Exploring a minibinder's interface with MobC

The target is the plasmid mobilization relaxosome protein MobC from Streptococcus, possibly just one domain of it.

Target sequence: MKTENDNRSRPILKRFFVNEEEEQLIEEQKKRAGLDNFSTFARLMLTTGQVKVVHFEEVIALRKELNRIGVNINQIAKMVNTDEVVTVESVTYLNHQLELIEQHFTKLLEVMKKESRER

Starting design: NEMIKSLAELIDFLEEVIEDIIDGKLSPEQKERLEELAEKLMKAASGESEEIQEQIKKFLKKFFKFLDEFQNQ

This is the structural model for those sequences.
Amino acid sequence: MKTENDNRSRPILKRFFVNEEEEQLIEEQKKRAGLDNFSTFARLMLTTGQVKVVHFEEVIALRKELNRIGVNINQIAKMVNTDEVVTVESVTYLNHQLELIEQHFTKLLEVMKKESRER
Amino acid sequence: NEMIKSLAELIDFLEEVIEDIIDGKLSPEQKERLEELAEKLMKAASGESEEIQEQIKKFLKKFFKFLDEFQNQ
Repeated sequence: MKTENDNRSRPILKRFFVNEEEEQLIEEQKKRAGLDNFSTFARLMLTTGQVKVVHFEEVIALRKELNRIGVNINQIAKMVNTDEVVTVESVTYLNHQLELIEQHFTKLLEVMKKESRER
Repeated sequence: NEMIKSLAELIDFLEEVIEDIIDGKLSPEQKERLEELAEKLMKAASGESEEIQEQIKKFLKKFFKFLDEFQNQ
């Protein structure tokens, strides 16, 4: 016995907006797959594909660290009253913050090089 | 302190545009802004000790090296 819910085999709607550049890329990928039906293409890509954002976690970490470093630098600016002299402690702390940025950039570039090799 | 303030401005803008840098979508206007902030930082650092000037110079050289590497992907 069919229920009224079975008048469609796929009753759940998924939707999203794209810009013109994204539309062209999607159409190119669909043609490359040899598929004419967008719904068939989209289901295959979404259910069997992998998200290739290999830098996602590193990008998030970098953005969080940049925000934290910016806050720390502003705190140094507040602690340096109006004497116009940067203390040794402040220089040491500043150098540490700059080294953290460098370490995150280096790490991200290493991950991106691995992605290039994977291809 | 003008150097510290200039550095904070550079880092804040870097945070704002970091995703565009990584995606290779940094606009010419954004790149020019980064260069202007870096020049402002170097000018502000010129009033500090030579040790501080050297550290800022090293940071900016490494920063723009990383920027170029992301841009050339």

This 73-residue minibinder lays its first and third helices against a mostly helical surface. Helix 1 follows the target from Val59 to Val80, and helix 3 from Val91 to Met112. All structures and binding effects here are computed rather than measured, so they may be mistaken. Each mutant alters the binder and is compared with the running best, whose swaps carry forward only when a mutant takes that title.

1. Binder Ile18 touches target Leu62, Leu66 and Phe105, Glu19 pairs with target Arg63, and Phe59 meets target Leu98 and Ile101. Would isoleucine 18 to phenylalanine, glutamate 19 to aspartate and phenylalanine 59 to methionine improve the binder? Result: Probably not; it looks unchanged. Phe18 gains target Val59 and Arg63 but loses Phe105, Asp19 keeps the salt bridge, and Met59 retains only target Ile101. Gains and losses may cancel.

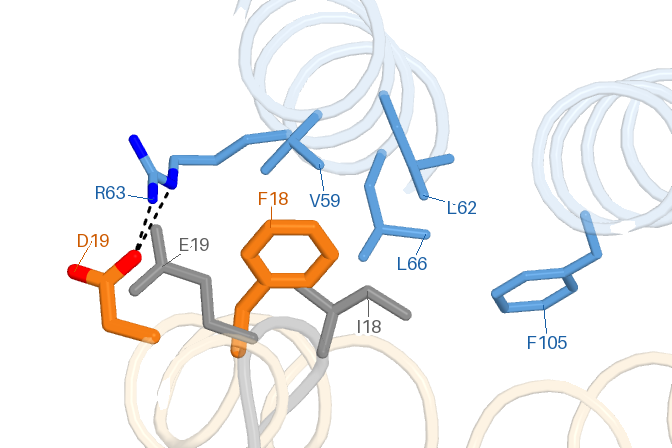
Positions 18 and 19 become phenylalanine and aspartate near target Val59, Leu62, Arg63, Leu66 and Phe105, with old side chains gray, new ones orange and target residues blue. The close-ups each come from a single predicted structure, whose polar contacts are dashed; the description keeps to bonds found in a majority of the models.

2. Binder Ile18 and Phe63 both touch target Phe105. Is isoleucine 18 to phenylalanine with phenylalanine 63 to leucine enhancing, neutral or detrimental? Result: Neutral, by prediction. Phe18 shifts toward target Val59 and Arg63, perhaps compensating for Leu63 only grazing target Phe105.

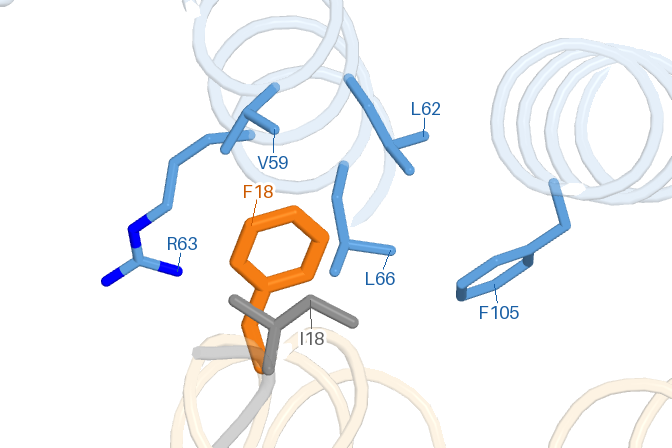
Isoleucine 18 to phenylalanine, near target Val59, Leu62, Arg63, Leu66 and Phe105.

3. In helix 3, binder Ile52 rests on target Val91, while Lys65 has no lasting partner. Is isoleucine 52 to phenylalanine with lysine 65 to glutamate harmful or helpful? Result: Helpful, the prediction says, and this becomes the running best. Phe52 adds target Leu94 and Asn95. Glu65 makes no regular contact, so the ring's wider coverage is the likelier cause.

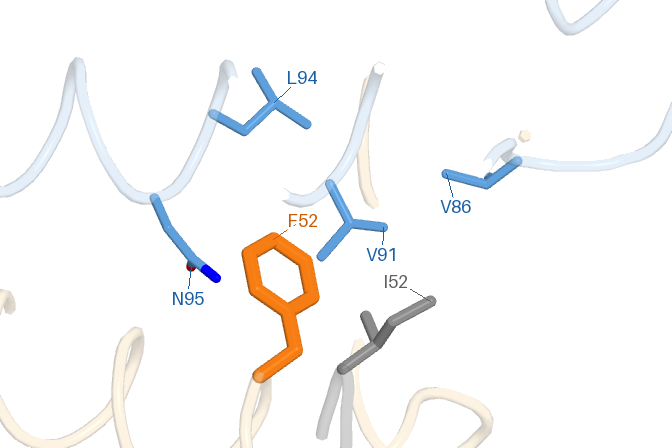
Isoleucine 52 to phenylalanine, near target Val86, Val91, Leu94 and Asn95.

4. Binder Leu7 touches target Ile73 and Leu94, and Ile18 lies against target Leu62, Arg63 and Leu66. Would a mutant with leucine 7 to alanine and isoleucine 18 to glycine beat the running best? Result: Probably not; it is predicted to fall far short, with no dependable placement on the target. Both swaps remove hydrophobic bulk, and glycine may also loosen helix 1.

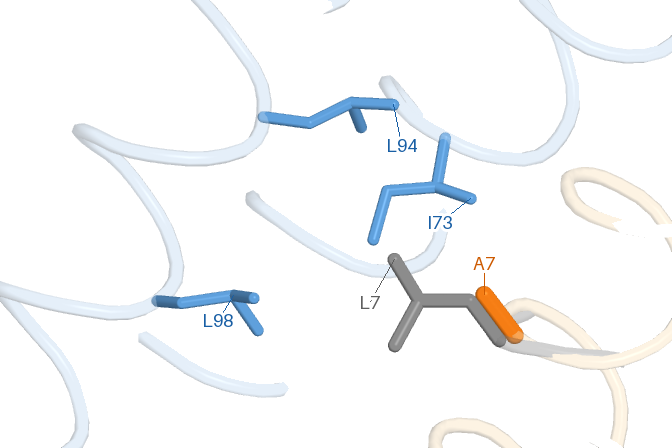
Leucine 7 to alanine, laid onto the running best's pose near target Ile73, Leu94 and Leu98.

5. Binder Ala8 sits against target Ile73, and Ile56 brushes target Leu98. Does alanine 8 to aspartate with isoleucine 56 to leucine tend to improve or spoil binding? Result: It is expected to spoil it badly, leaving the binder's placement uncertain. A charge beside hydrophobic target Ile73 seems more suspect than the conservative leucine, though neither is tested alone.

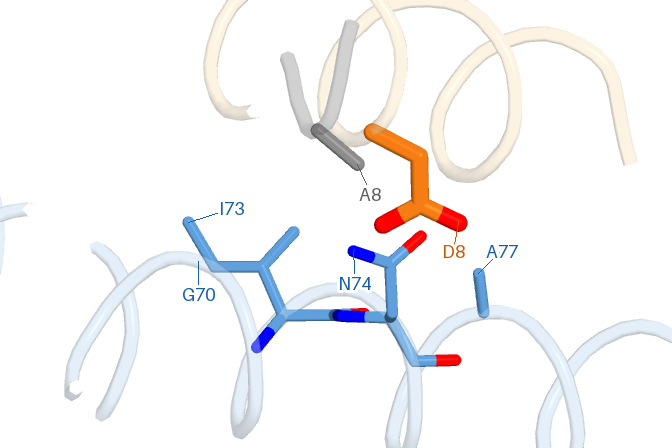
Alanine 8 to aspartate, laid onto the running best's pose near target Gly70, Ile73, Asn74 and Ala77.

6. Binder Asp12 hydrogen-bonds to target Asn74, and Glu19 pairs with target Arg63. Do aspartate 12 to glutamate and glutamate 19 to aspartate leave the target more firmly bound? Result: No, about as firmly, as modelled. The hydrogen bond and salt bridge both survive, suggesting that either length of acid serves.

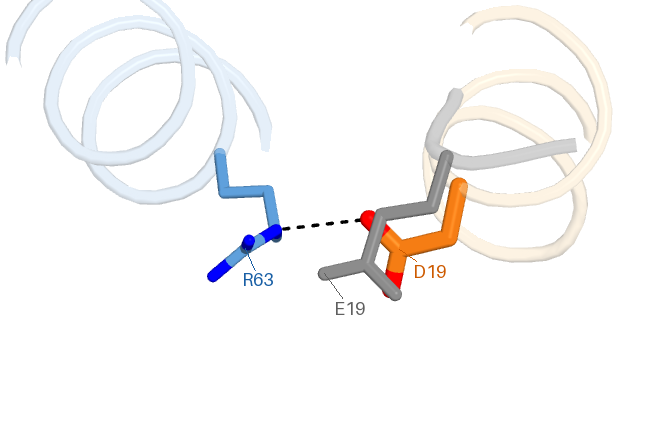
Glutamate 19 to aspartate, beside target Arg63.

7. Binder Ile4 touches target Ile76, Ala77, Val80 and Val86, while Ile18 meets target Leu62, Arg63 and Leu66. Would isoleucine 4 to phenylalanine and isoleucine 18 to valine make the binder better? Result: Probably not; it looks much the same. Val18 keeps those partners and Phe4 adds target Ile73 and Leu94, but a few contacts elsewhere slip. Extra reach need not bring a net gain.

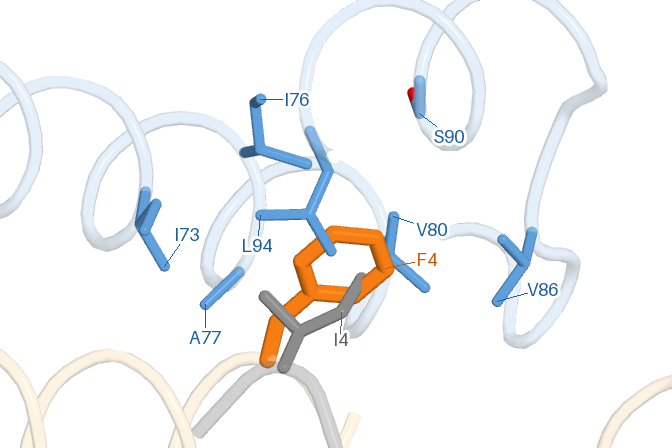
Isoleucine 4 to phenylalanine, near target Ile73, Ile76, Ala77, Val80, Val86 and Leu94.

8. Binder Ile11 and Leu14 touch target Leu66, and Phe63 touches target Phe105. How would you classify isoleucine 11 to phenylalanine, leucine 14 to isoleucine and phenylalanine 63 to leucine together? Result: Detrimental to predicted affinity. Phe11 extends to target Ile69, Ile73, Leu98 and Ile101, and the others keep their partners, so contacts explain little. Branched Ile14 or smaller Leu63 might fit less well.

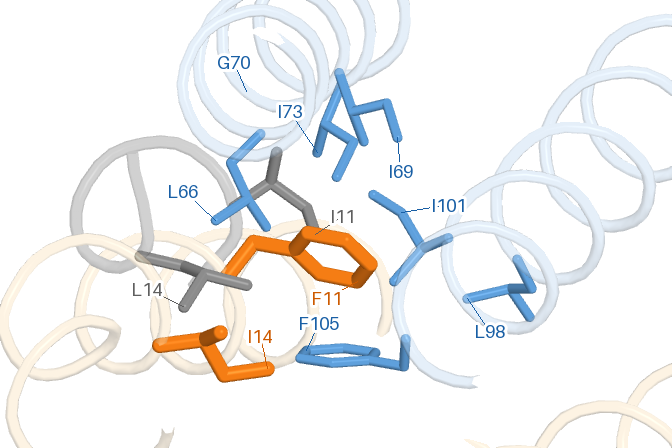
Positions 11 and 14 become phenylalanine and isoleucine near target Leu66, Ile69, Ile73, Leu98, Ile101 and Phe105.

9. Binder Glu48, in a loop, skims target Val86, and Ile56 skims target Leu98. Does glutamate 48 to phenylalanine with isoleucine 56 to valine help or harm? Result: Neither, apparently. Val56 stays marginal. Phe48 covers target Val86 and Val91, but binder Phe52 loses target Leu94, possibly offsetting that.

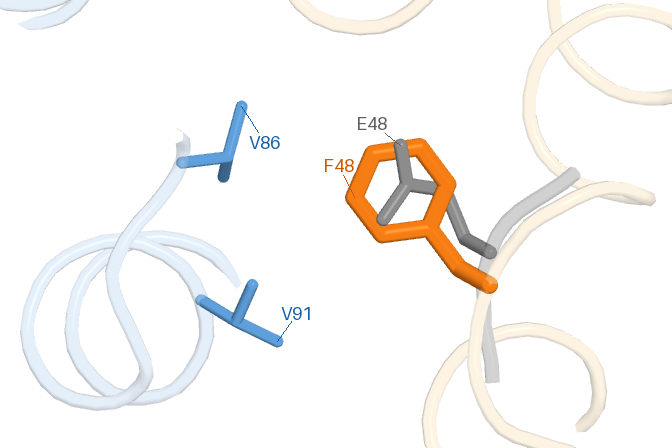
Glutamate 48 to phenylalanine, near target Val86 and Val91.

10. Binder Leu7 meets target Ile73 and Leu94, Phe59 meets target Leu98, Ile101 and Glu102, and Glu69 meets target Leu109. If built, would leucine 7 to phenylalanine, phenylalanine 59 to proline and glutamate 69 to arginine outdo the running best? Result: Probably not; the mutant is predicted to be far weaker and finds no reliable position. Proline is the chief suspect, since it interrupts a helix's backbone hydrogen bonds.

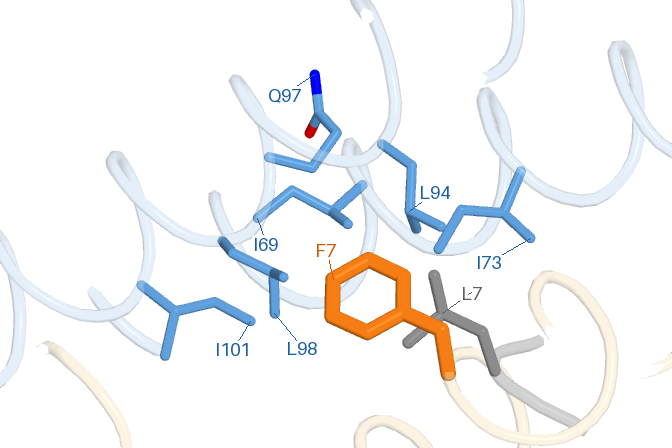
Leucine 7 to phenylalanine, near target Ile69, Ile73, Leu94, Leu98 and Ile101.

11. In helix 3, binder Gln55 touches target Asn95 and Lys62 touches target Glu102. Do glutamine 55 to arginine and lysine 62 to alanine improve or spoil binding? Result: They are predicted to improve it, giving a new running best. Arg55 hydrogen-bonds to target Asn95, lies along Leu98 and Glu99, and forms a salt bridge with Glu102, while Ala62 makes only light contact. Arginine's length and charge plausibly suit this acidic stretch, though the swaps share the credit.

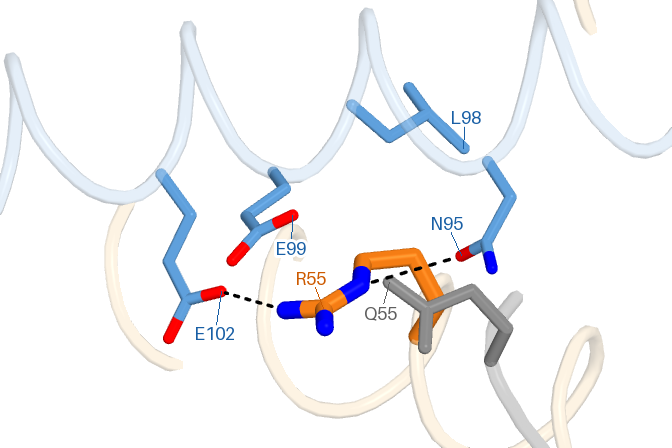
Glutamine 55 to arginine, near target Asn95, Leu98, Glu99 and Glu102.

12. Binder Leu7 lies against target Ile73 and Leu94, and Phe59 against target Leu98, Ile101 and Phe105. With leucine 7 to glutamate and phenylalanine 59 to glutamate, is the target held more firmly? Result: No, far less firmly by prediction, and no trustworthy arrangement emerges. Burying acids against these hydrophobic residues is probably costly.

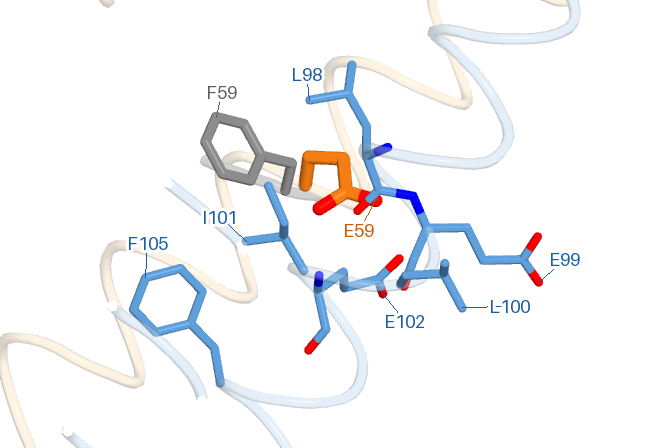
Phenylalanine 59 to glutamate, laid onto the running best's pose near target Leu98, Ile101, Glu102 and Phe105.

13. Binder Leu7 still touches target Ile73 and Leu94, while Lys58 grazes target Glu102. Would leucine 7 to glutamine and lysine 58 to leucine give a better binder? Result: Probably not; it looks far worse, and how it would sit is unclear. Even an uncharged polar group may be unwelcome at 7, though losing a positive charge near target Glu102 could contribute.

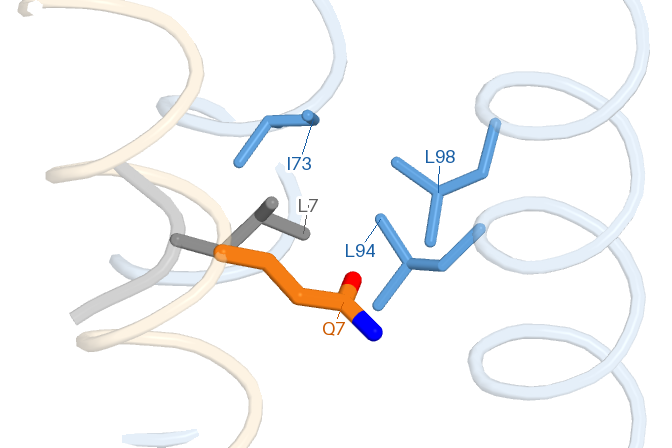
Leucine 7 to glutamine, near target Ile73, Leu94 and Leu98.

14. Binder Ala8 now only brushes target Ile73, and Phe63 rests on target Phe105. Is alanine 8 to serine with phenylalanine 63 to arginine enhancing, neutral or detrimental? Result: Strongly detrimental, as computed. Ser8 gains a hydrogen bond to target Asn74, but Arg63 of the binder scarcely reaches target Phe105. Placing a charge in a hydrophobic spot likely outweighs the new bond.

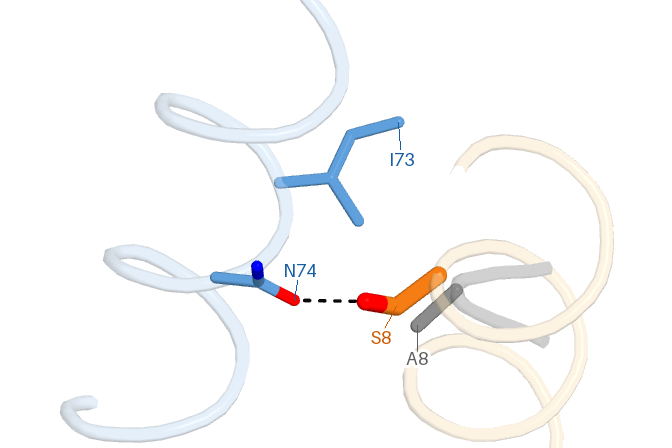
Alanine 8 to serine, near target Ile73 and Asn74.

15. Binder Ile4 touches target Ala77 and Val86, and Ala62 sits lightly by target Glu102, Phe105 and Thr106. Are isoleucine 4 to aspartate and alanine 62 to glutamate harmful or helpful? Result: Very harmful, apparently, with no credible pose predicted. Asp4 would bring charge to a greasy patch, and Glu62 may repel target Glu102.

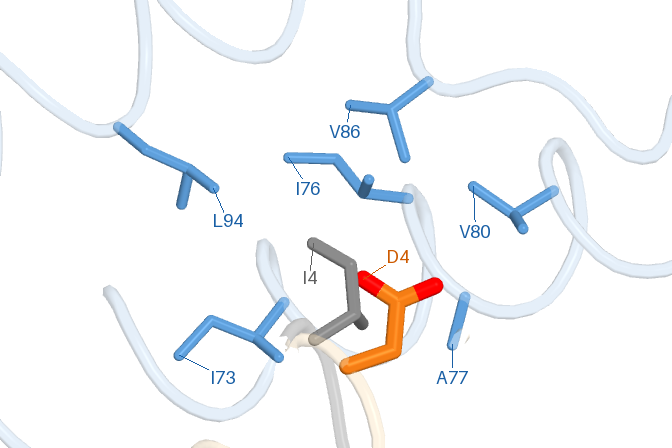
Isoleucine 4 to aspartate, laid onto the running best's pose near target Ile76, Ala77, Val80 and Val86.

16. Binder Ile11 touches target Leu66, Ile69 and Ile73, Ile18 touches target Leu62 and Arg63, and Glu48 skims target Val91. Would isoleucine 11 to phenylalanine, isoleucine 18 to phenylalanine and glutamate 48 to phenylalanine beat the running best? Result: Most likely, yes, and this mutant takes over. Phe11 adds target Gly70 and Leu98, Phe18 adds target Val59 and Leu66, and Phe48 settles on target Val91. Broader hydrophobic coverage may be the reason, but each swap appeared earlier in a mutant that brought no gain, so context seems to matter.

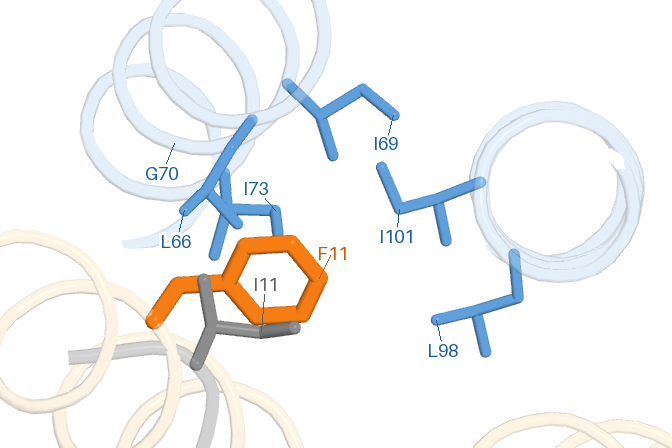
Isoleucine 11 to phenylalanine, near target Leu66, Ile69, Gly70, Ile73, Leu98 and Ile101.

17. Binder Glu19 pairs with target Arg63 but lies near like-charged target Glu28, and Ile22 touches target Val59. Does glutamate 19 to lysine with isoleucine 22 to methionine tend to improve or spoil binding? Result: It tends to spoil it, in the prediction. Met22 keeps target Val59, but Lys19 finds no stable partner. The lost salt bridge is the likely cost, consistent with aspartate being tolerated here.

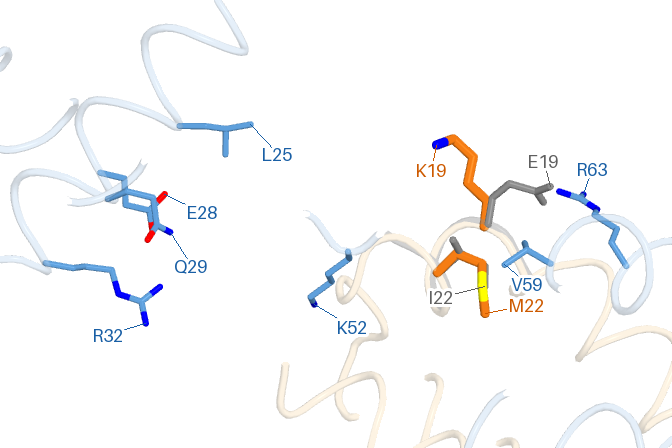
Positions 19 and 22 become lysine and methionine near target Glu28, Val59 and Arg63.

18. Binder Phe59 meets target Leu98, Ile101 and Phe105, and Phe66 meets target Leu62, Phe105, Leu108 and Leu109. Do phenylalanine 59 to methionine and phenylalanine 66 to methionine hold the target more firmly? Result: Yes, more firmly as modelled, making this the running best. Met59 trades target Ile101 for Glu102, and Met66 loses target Leu109. These contacts do not explain the gain; flexible methionines may simply fit more comfortably around target Phe105.

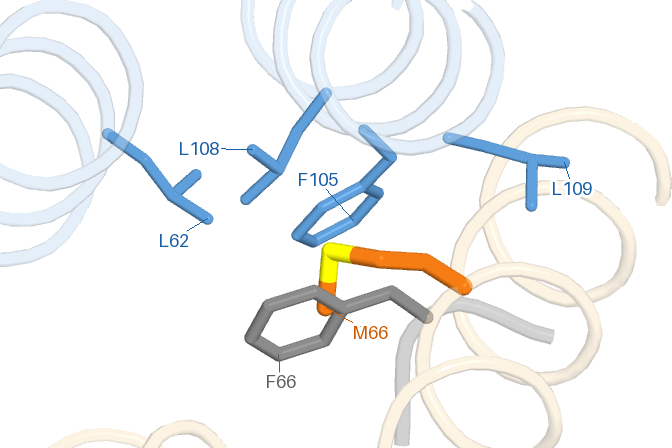
Phenylalanine 66 to methionine, near target Leu62, Phe105, Leu108 and Leu109.

19. Binder Leu7 touches target Ile73 and Leu94, Glu15 touches target Leu66 and hydrogen-bonds to Asn67, and Phe70 covers target Leu108 and Met112. Would leucine 7 to phenylalanine, glutamate 15 to aspartate and phenylalanine 70 to isoleucine improve the binder? Result: Probably not; it looks worse. Phe7 gains target Leu98 while binder Phe11 loses it, hinting at crowding. Asp15 leaves its old partners for a salt bridge with target Arg63, and Ile70 loses target Leu108. Any of these could contribute.

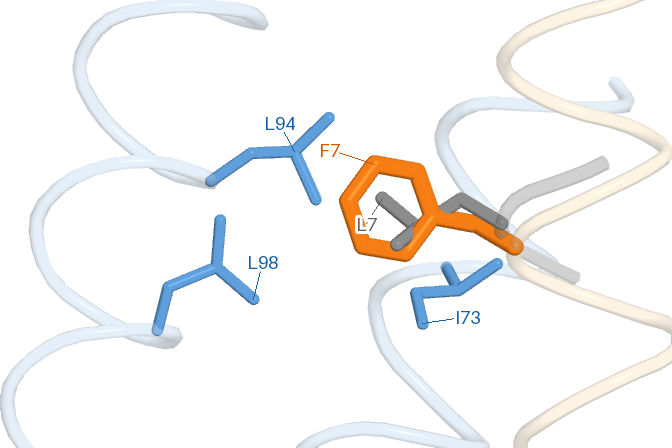
Leucine 7 to phenylalanine, near target Ile73, Leu94 and Leu98.

The overall best is mutant 18, which has a confidently modelled interface and is predicted to bind far better than the start. It carries the swaps from mutants 3, 11, 16 and 18: Phe11, Phe18, Phe48, Phe52, Arg55, Met59, Ala62, Glu65 and Met66.

Final design: NEMIKSLAELFDFLEEVFEDIIDGKLSPEQKERLEELAEKLMKAASGFSEEFQERIKKMLKAFFEMLDEFQNQ

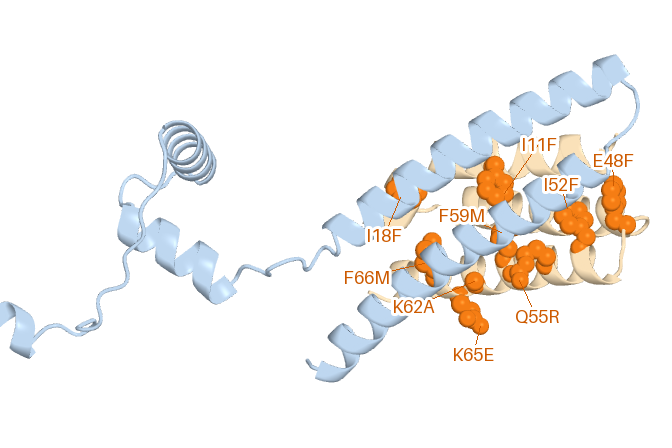
The whole final complex, with the target pale blue, the binder pale orange and side chains that differ from the start as orange spheres.

What does this target want? The predictions favor a long hydrophobic face, though grouped swaps leave individual contributions uncertain. On binder helix 1, they favor a hydrophobic residue at 4, leucine at 7 and, in combination, phenylalanines at 11 and 18, covering the target from Val59 to Val80. Binder Phe48 and Phe52 cover target Val91, while Met59, Phe63, Met66 and Phe70 line the stretch from target Leu98 to Met112.

Among polar contacts, the predictions favor binder acids at 12, 15 and 19 facing target Asn74, Asn67 and Arg63, and arginine at 55, alongside a small Ala62, reaching target Glu102. They disfavor mutants that put charged or polar groups at binder positions 4, 7, 8, 59 or 63, an acid at 62, lysine at 19, or glycine or proline within the contacting helices.